Scientist: The target is a bacterial PIN domain-containing protein: MRILLDTHTFLWWVADDPKLSVNAKAIIANPDNDVYFSVVSAWEIIIKVGTGKLTLSEAPETYIPSRVASNQFEILPVQMSHILRVNSLPNFHKDPFDRLLIAQSMEENLLIVTIDNLIIQYPVKSIW

The starting nanobody is: QVQLQESGGGLVQAGGSLRLSCAASGTLDNDNSMGWYRQAPGKEREFVATIRSPGLIVYADSVKGRFTISRDNAKNTVYLQMNSLKPEDTAVYYCAVRQRRPDNPNSYIRYWGQGTQVTVSS

A model of the two together, with the target as the first chain:
Amino acid sequence: MRILLDTHTFLWWVADDPKLSVNAKAIIANPDNDVYFSVVSAWEIIIKVGTGKLTLSEAPETYIPSRVASNQFEILPVQMSHILRVNSLPNFHKDPFDRLLIAQSMEENLLIVTIDNLIIQYPVKSIW
Amino acid sequence: QVQLQESGGGLVQAGGSLRLSCAASGTLDNDNSMGWYRQAPGKEREFVATIRSPGLIVYADSVKGRFTISRDNAKNTVYLQMNSLKPEDTAVYYCAVRQRRPDNPNSYIRYWGQGTQVTVSS
Repeated sequence: MRILLDTHTFLWWVADDPKLSVNAKAIIANPDNDVYFSVVSAWEIIIKVGTGKLTLSEAPETYIPSRVASNQFEILPVQMSHILRVNSLPNFHKDPFDRLLIAQSMEENLLIVTIDNLIIQYPVKSIW
Repeated sequence: QVQLQESGGGLVQAGGSLRLSCAASGTLDNDNSMGWYRQAPGKEREFVATIRSPGLIVYADSVKGRFTISRDNAKNTVYLQMNSLKPEDTAVYYCAVRQRRPDNPNSYIRYWGQGTQVTVSS
């Protein structure tokens, strides 16, 4: 399967946080799956650290690339088609980061790993 | 480019053993994963086992306790020791290597071998 991590799922995975479900852990750990980390999530993390809403064990410019590489995650860039897709999304979710992740899930046919009840209202494949 | 050469397939009676080998040639990175997949007639290709340097190993539930994966990094070769073989293990076995793309550090690529037939008769 080709899967996309939402921002919280990534943070919980790399921290081995018990908030991550047993099923989500099994899917991320499965070597048959291609796990994608979006640069949108990297951007959200940078902002949250800068505002004090998130604390990491090291600077985000070290933390993010090292954990992505050590987990062999695919890095998903933002493309114009992803951005334009956001404009057609229903207004169920207001968070611009989550809206762009939803658009990427649709455009790239990625199954999103998320607990977010607003994301699952969109026509995306999701799992938790 | 990475090329994969499987060997060790064949016909064996149920309860028997086979050892598959797969030699990788070409440019391999230092943090690749090597593994085995299989495809029975009329079925999708399924995961069997993988090994990542430095030795992180994962097995499919259907083969745990019967199959053992190992690798020789000096030879860039992965092995699958298959014991207690059953007729349902009959399939074409494919070797795979997953590594970072040399021209795009953000992406990974899988290379596949041509497969080796394993047939388990009752």

All structures and binding effects here are computed, and none has been checked by experiment.

Numbering each chain sequentially, the first trial gives the binder tyrosine in place of Ser33 and lysine in place of Arg98. What happens?

Colleague: Ser33, in CDR1, grazes target Gln72. Arg98, in CDR3, forms salt bridges with target Asp34 and Glu74 and hydrogen-bonds to Gln72's backbone. The variant is predicted to bind far worse, with no reliable placement. Tyrosine's bulk or lysine's shorter reach could be responsible.

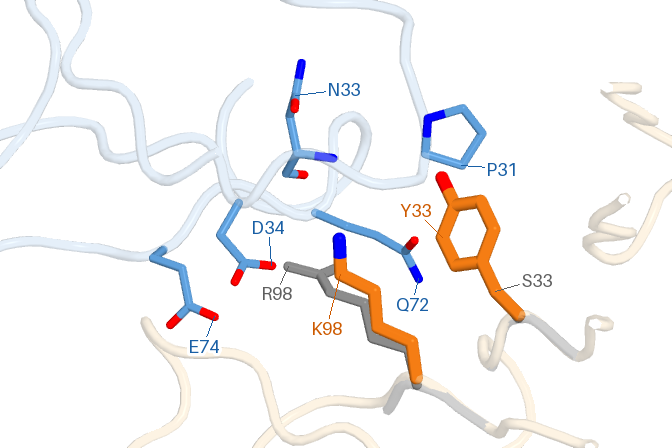
Lys98 and Tyr33 are overlaid near target Asp34, Gln72 and Glu74, with old side chains gray, new ones orange and target residues blue. These views use one predicted model apiece and draw its polar contacts as dashes; the text counts only contacts that most of the models share.

Scientist: What about glycine in place of Ser33 and arginine in place of Tyr108?

Colleague: Tyr108, in CDR3, rests against target Gln72 and Glu74, its backbone hydrogen-bonding to the latter. Predicted binding is much worse, and the docking is uncertain. Glycine may loosen CDR1, or arginine may pack poorly.

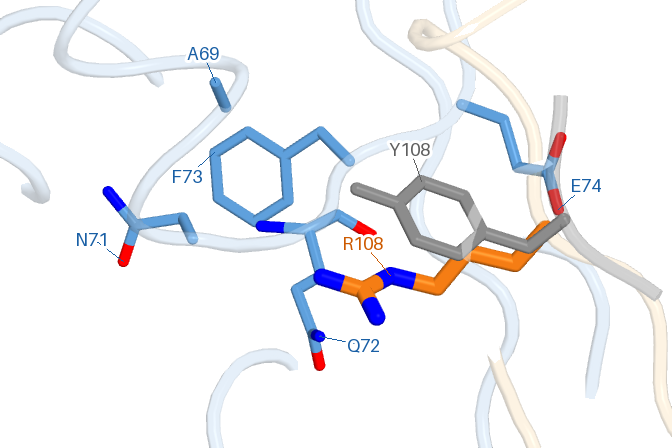
Arginine in place of Tyr108 is overlaid near target Gln72 and Glu74.

Scientist: And aspartate in place of Arg52, with threonine in place of Ser107?

Colleague: Arg52, in CDR2, hydrogen-bonds to target Ser70's backbone and touches Gln72, while Ser107 brushes target Glu74. This pair is predicted to bind far worse, without a dependable pose. Aspartate cannot donate arginine's hydrogen bond, which may contribute.

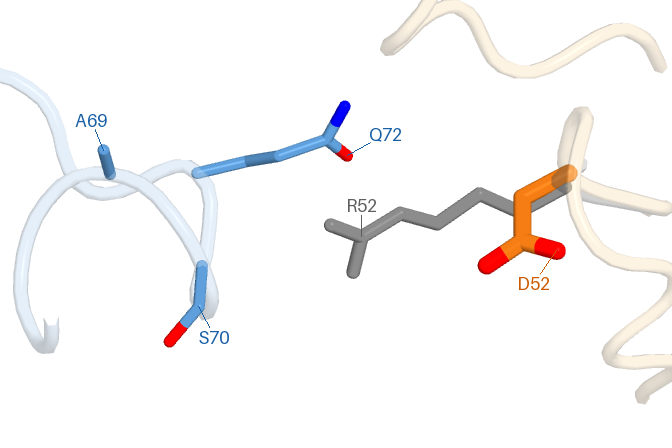
Aspartate in place of Arg52 is overlaid near target Ser70 and Gln72.

Scientist: Next is phenylalanine in place of Val58 and asparagine in place of Arg98.

Colleague: Val58, in CDR2, lies against target Pro31, and Arg98 pairs with the two target acids. Binding is expected to be far worse, and no clear arrangement emerges. Crowding at Pro31 and lost charge are both plausible causes.

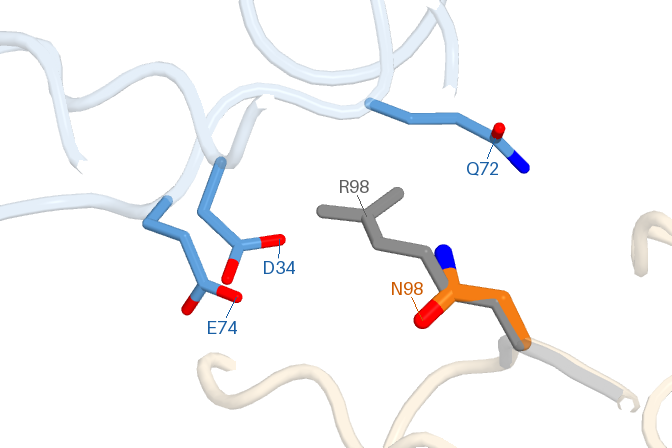
Asparagine in place of Arg98 is overlaid near target Asp34, Gln72 and Glu74.

Scientist: How about serine in place of Arg98 and threonine in place of Asn106?

Colleague: Besides the salt-bridging arginine, this changes a CDR3 residue that lies against target Ile75, bonding backbone to backbone. The variant is predicted to bind much worse and cannot be placed confidently. Serine probably cannot reach the acids, and branched threonine might disturb the backbone pairing.

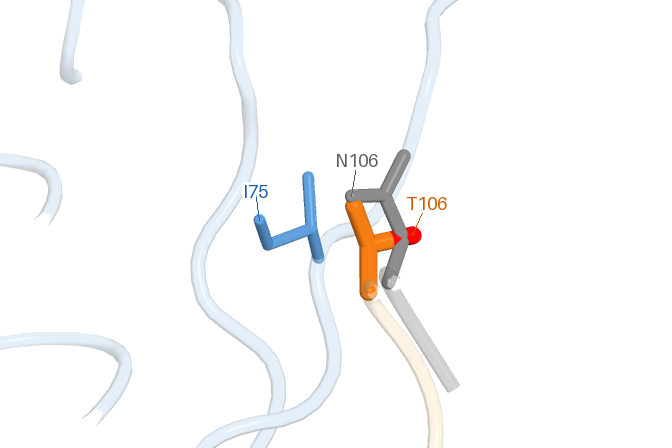
Threonine in place of Asn106 is overlaid near target Ile75.

Scientist: What comes of arginine in place of both Ser33 and Ser107?

Colleague: These serines only skim target Gln72 and Glu74, respectively. The design is predicted to bind better and becomes the incumbent. Arg33 hydrogen-bonds to Gln72, while Arg107 forms a salt bridge with Glu74 and touches and hydrogen-bonds to target Tyr36. Longer, positive side chains seem to reach partners that serine cannot, though neither earns sole credit.

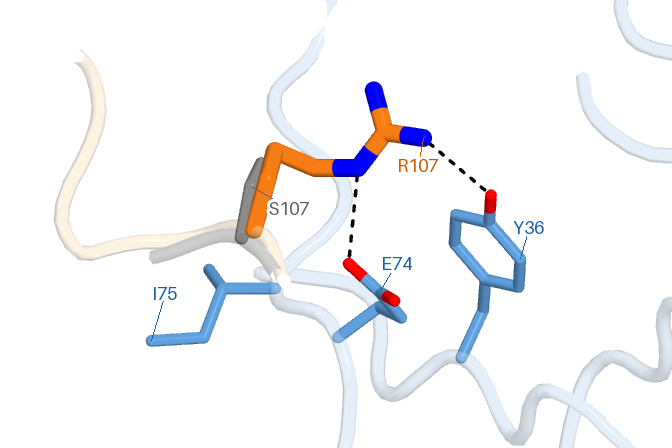
Arginine in place of Ser107 is shown with target Tyr36, Glu74 and Ile75.

Scientist: From there, what about glutamate in place of Arg98 and tyrosine in place of Arg100?

Colleague: Arg98 still bridges target Asp34 and Glu74, whereas Arg100, also in CDR3, hardly meets target Ala69. The prediction is far worse binding, with no trustworthy pose. Those acids would likely repel glutamate, though tyrosine may also cost something.

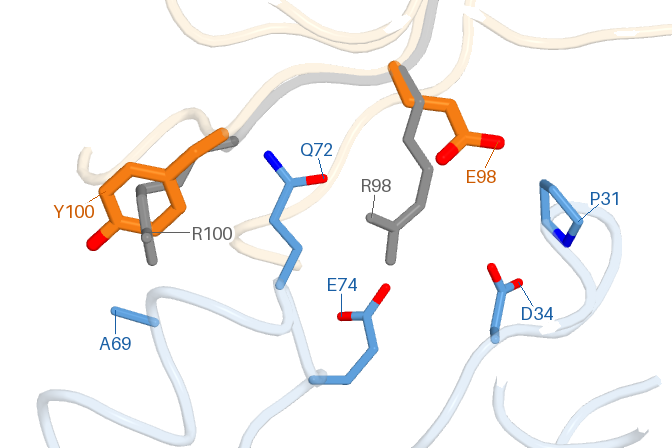
Glu98 and Tyr100 are overlaid near target Asp34, Ala69 and Glu74.

Scientist: And methionine in place of Thr50, with leucine in place of Arg52?

Colleague: In CDR2, Thr50 sits against target Pro31 and Arg52 bonds to target Ser70's backbone. This variant is predicted to bind far worse, its position unresolved. Methionine may crowd the proline, and leucine's side chain cannot hydrogen-bond.

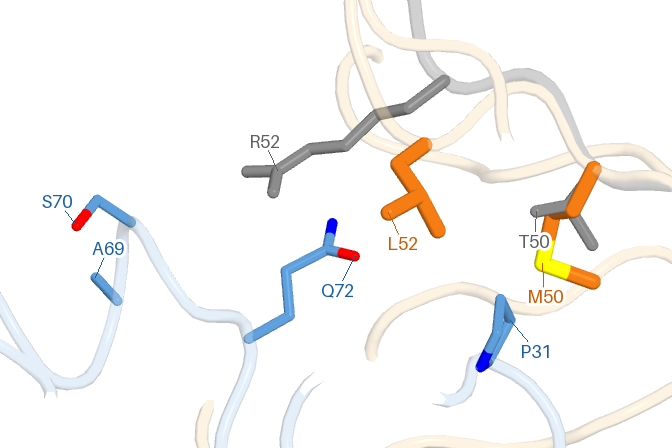
Leu52 and Met50 are overlaid near target Pro31, Ser70 and Gln72.

Scientist: Next is glutamate in place of Asp31 and leucine in place of Tyr108.

Colleague: Asp31, in CDR1, bonds through its backbone to target Gln72, and Tyr108 covers target Gln72 and Glu74. Predicted binding is better, so both substitutions join the incumbent. They preserve those contacts, and Glu31 also reaches target Ala69 and Ser70, which may explain the gain. Nearby, Arg33's hydrogen bond moves from Gln72 to Ser70's backbone, Arg98's moves from Gln72's backbone to target Pro31's, and Arg52 stops leaning on Gln72.

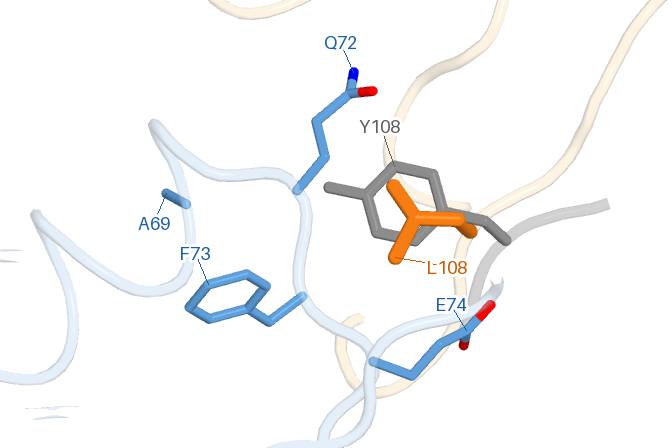
Leucine in place of Tyr108 is shown with target Gln72 and Glu74.

Scientist: What about histidine in place of Arg33 and tyrosine in place of Leu108?

Colleague: Both old residues touch target Gln72, and Arg33 also bonds to target Ser70. The pair is predicted to bind much worse, with no convincing placement. Since earlier incumbents accommodate Tyr108, histidine's shorter reach is the likelier cause, though that is not isolated.

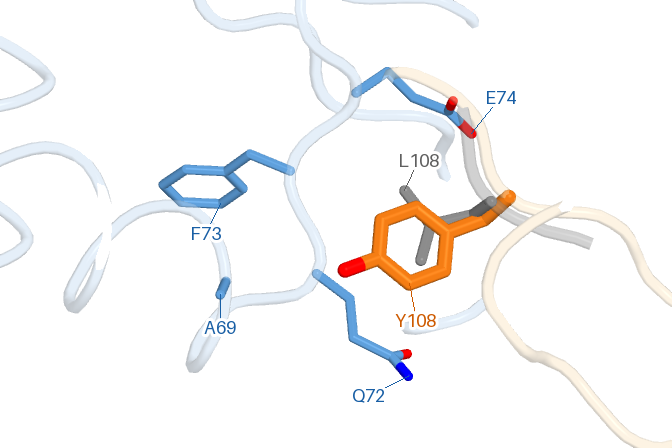
Tyrosine in place of Leu108 is shown with target Gln72, Phe73 and Glu74.

Scientist: And serine in place of Gln99, with alanine in place of Asn106?

Colleague: Gln99, in CDR3, grazes target Gln72, while Asn106 pairs with target Ile75. Far worse binding is predicted. Ser99 has no consistent partner, and Ala106 leaves Ile75 for target Arg2, Tyr36 and Glu108. Binder Tyr37 gains a hydrogen bond to target Asp32, but Arg107 loses its packing against target Glu74. The new contacts apparently fail to compensate.

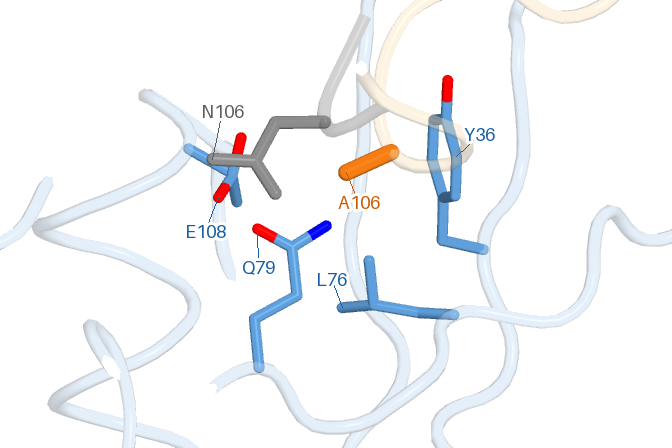
Alanine in place of Asn106 is overlaid near target Tyr36, Leu76 and Glu108.

Scientist: How does phenylalanine in place of Asn106 fare, with methionine in place of Leu108?

Colleague: The old residues cover target Gln72, Glu74 and Ile75. This design is predicted to bind far worse. The binder shifts, with Phe106 meeting a target patch that includes Leu76, Pro77 and His82, and Met108 touching target Asp34 and Glu74. Losing the Ile75 pairing and binder Glu31's contacts probably outweighs the added packing.

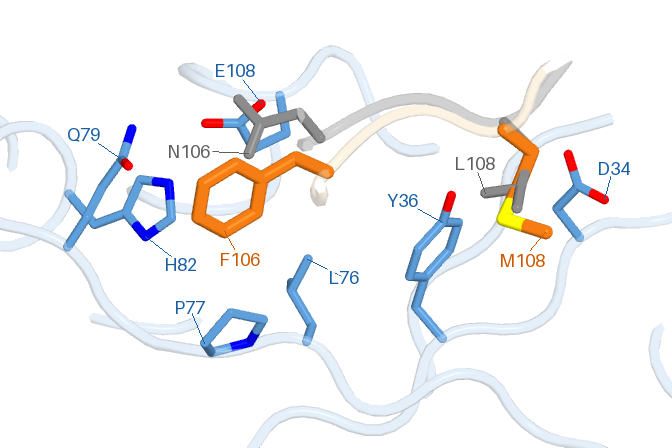
Phe106 and Met108 are overlaid near target Asp34, Leu76, Pro77 and His82.

Scientist: What about leucine in place of Gln99 and asparagine in place of Arg107?

Colleague: Gln99 makes little contact, while Arg107 forms a salt bridge with target Glu74. Modelled binding is much worse. Leu99 finds no stable partner, and Asn107 bonds to target Arg2. The pose moves, bringing binder Arg33 and Arg52 to Glu74 and undoing Glu31's contacts, which suggests that Arg107 helps hold the alignment.

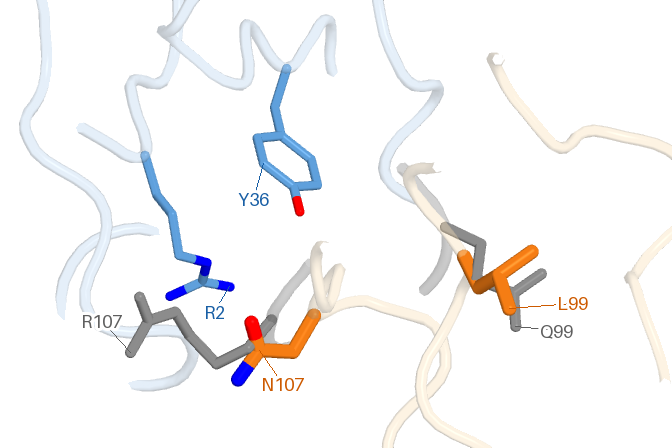
Asn107 and Leu99 are overlaid with target Arg2 and Tyr36.

Scientist: And tryptophan in place of Arg107, with tyrosine in place of Leu108?

Colleague: Both old residues contact target Glu74. The variant is predicted to bind far worse and has no reliable docking. Tryptophan cannot form the salt bridge, and adjacent aromatic side chains may crowd the loop.

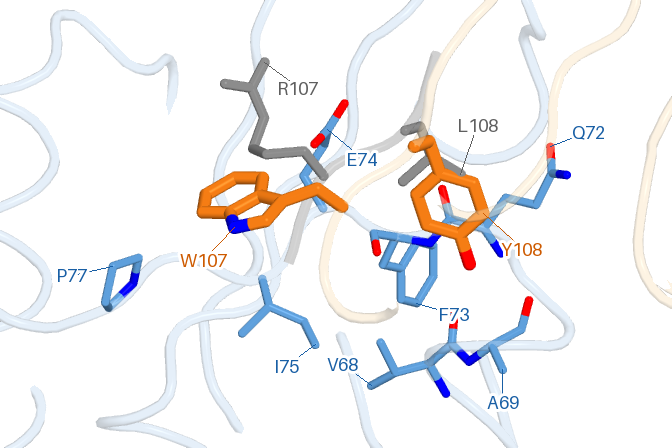
Trp107 and Tyr108 are overlaid near target Gln72, Glu74 and Ile75.

Scientist: What about lysine in place of Arg98 and leucine in place of Gln99?

Colleague: Arg98 now contacts target Pro31, Asp34 and Gln72, while Gln99 skims Gln72. Predicted binding is about the same, so the incumbent stays. Leu99 remains peripheral, Lys98 keeps only the Gln72 contacts, and binder Arg110 also loses its salt bridge to Asp34. The contacts don't explain why this costs so little, although keeping a positive charge may help.

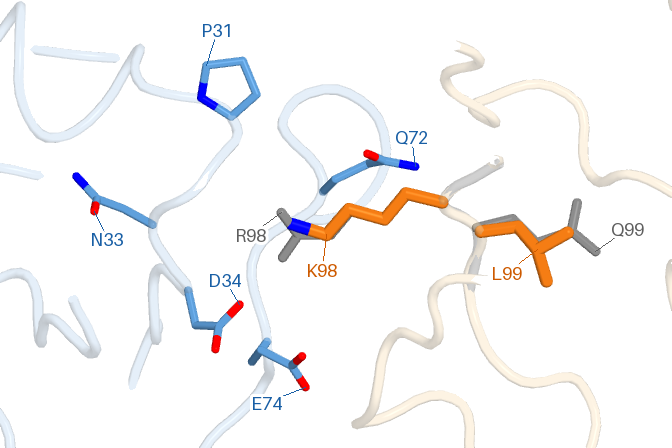
Lys98 and Leu99 are shown with target Pro31, Asp34 and Gln72.

Scientist: Which design is best overall?

Colleague: The one carrying Glu31, Arg33, Arg107 and Leu108. It is predicted to bind far better than the start, with moderate confidence in its interface: QVQLQESGGGLVQAGGSLRLSCAASGTLDNENRMGWYRQAPGKEREFVATIRSPGLIVYADSVKGRFTISRDNAKNTVYLQMNSLKPEDTAVYYCAVRQRRPDNPNRLIRYWGQGTQVTVSS

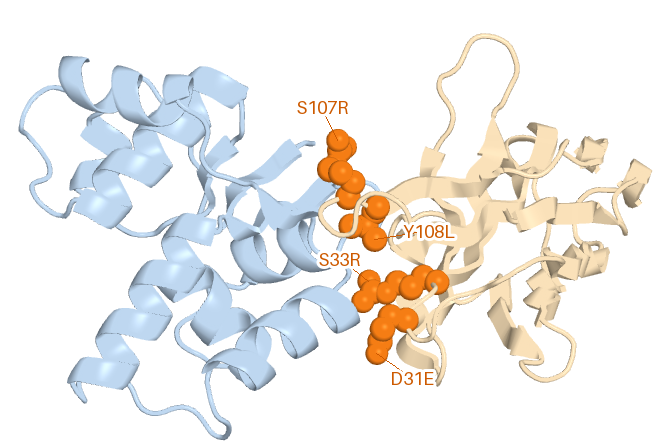
The final complex shows the target pale blue, the binder pale orange and the changed side chains as orange spheres.

Scientist: So what does this target want from a binder?

Colleague: The predictions favor positive side chains facing its acids: binder Arg98 and Arg110 at target Asp34, and Arg107 at target Glu74. They also favor reach in CDR1, with Glu31 and Arg33 meeting target Ala69, Ser70 and Gln72. Binder Phe47, Thr50 and Val58 surround target Pro31, Asn106 pairs with target Ile75's backbone, and leucine suffices for packing at 108.

Because substitutions come in pairs, the cautions are tentative. Avoid neutral or acidic residues at binder position 98, where lysine is tolerated in only one of two settings. Be wary of replacing Arg52 or Asn106, adding bulk around target Pro31, or giving up the arginines at 33 and 107, even when new contacts appear elsewhere.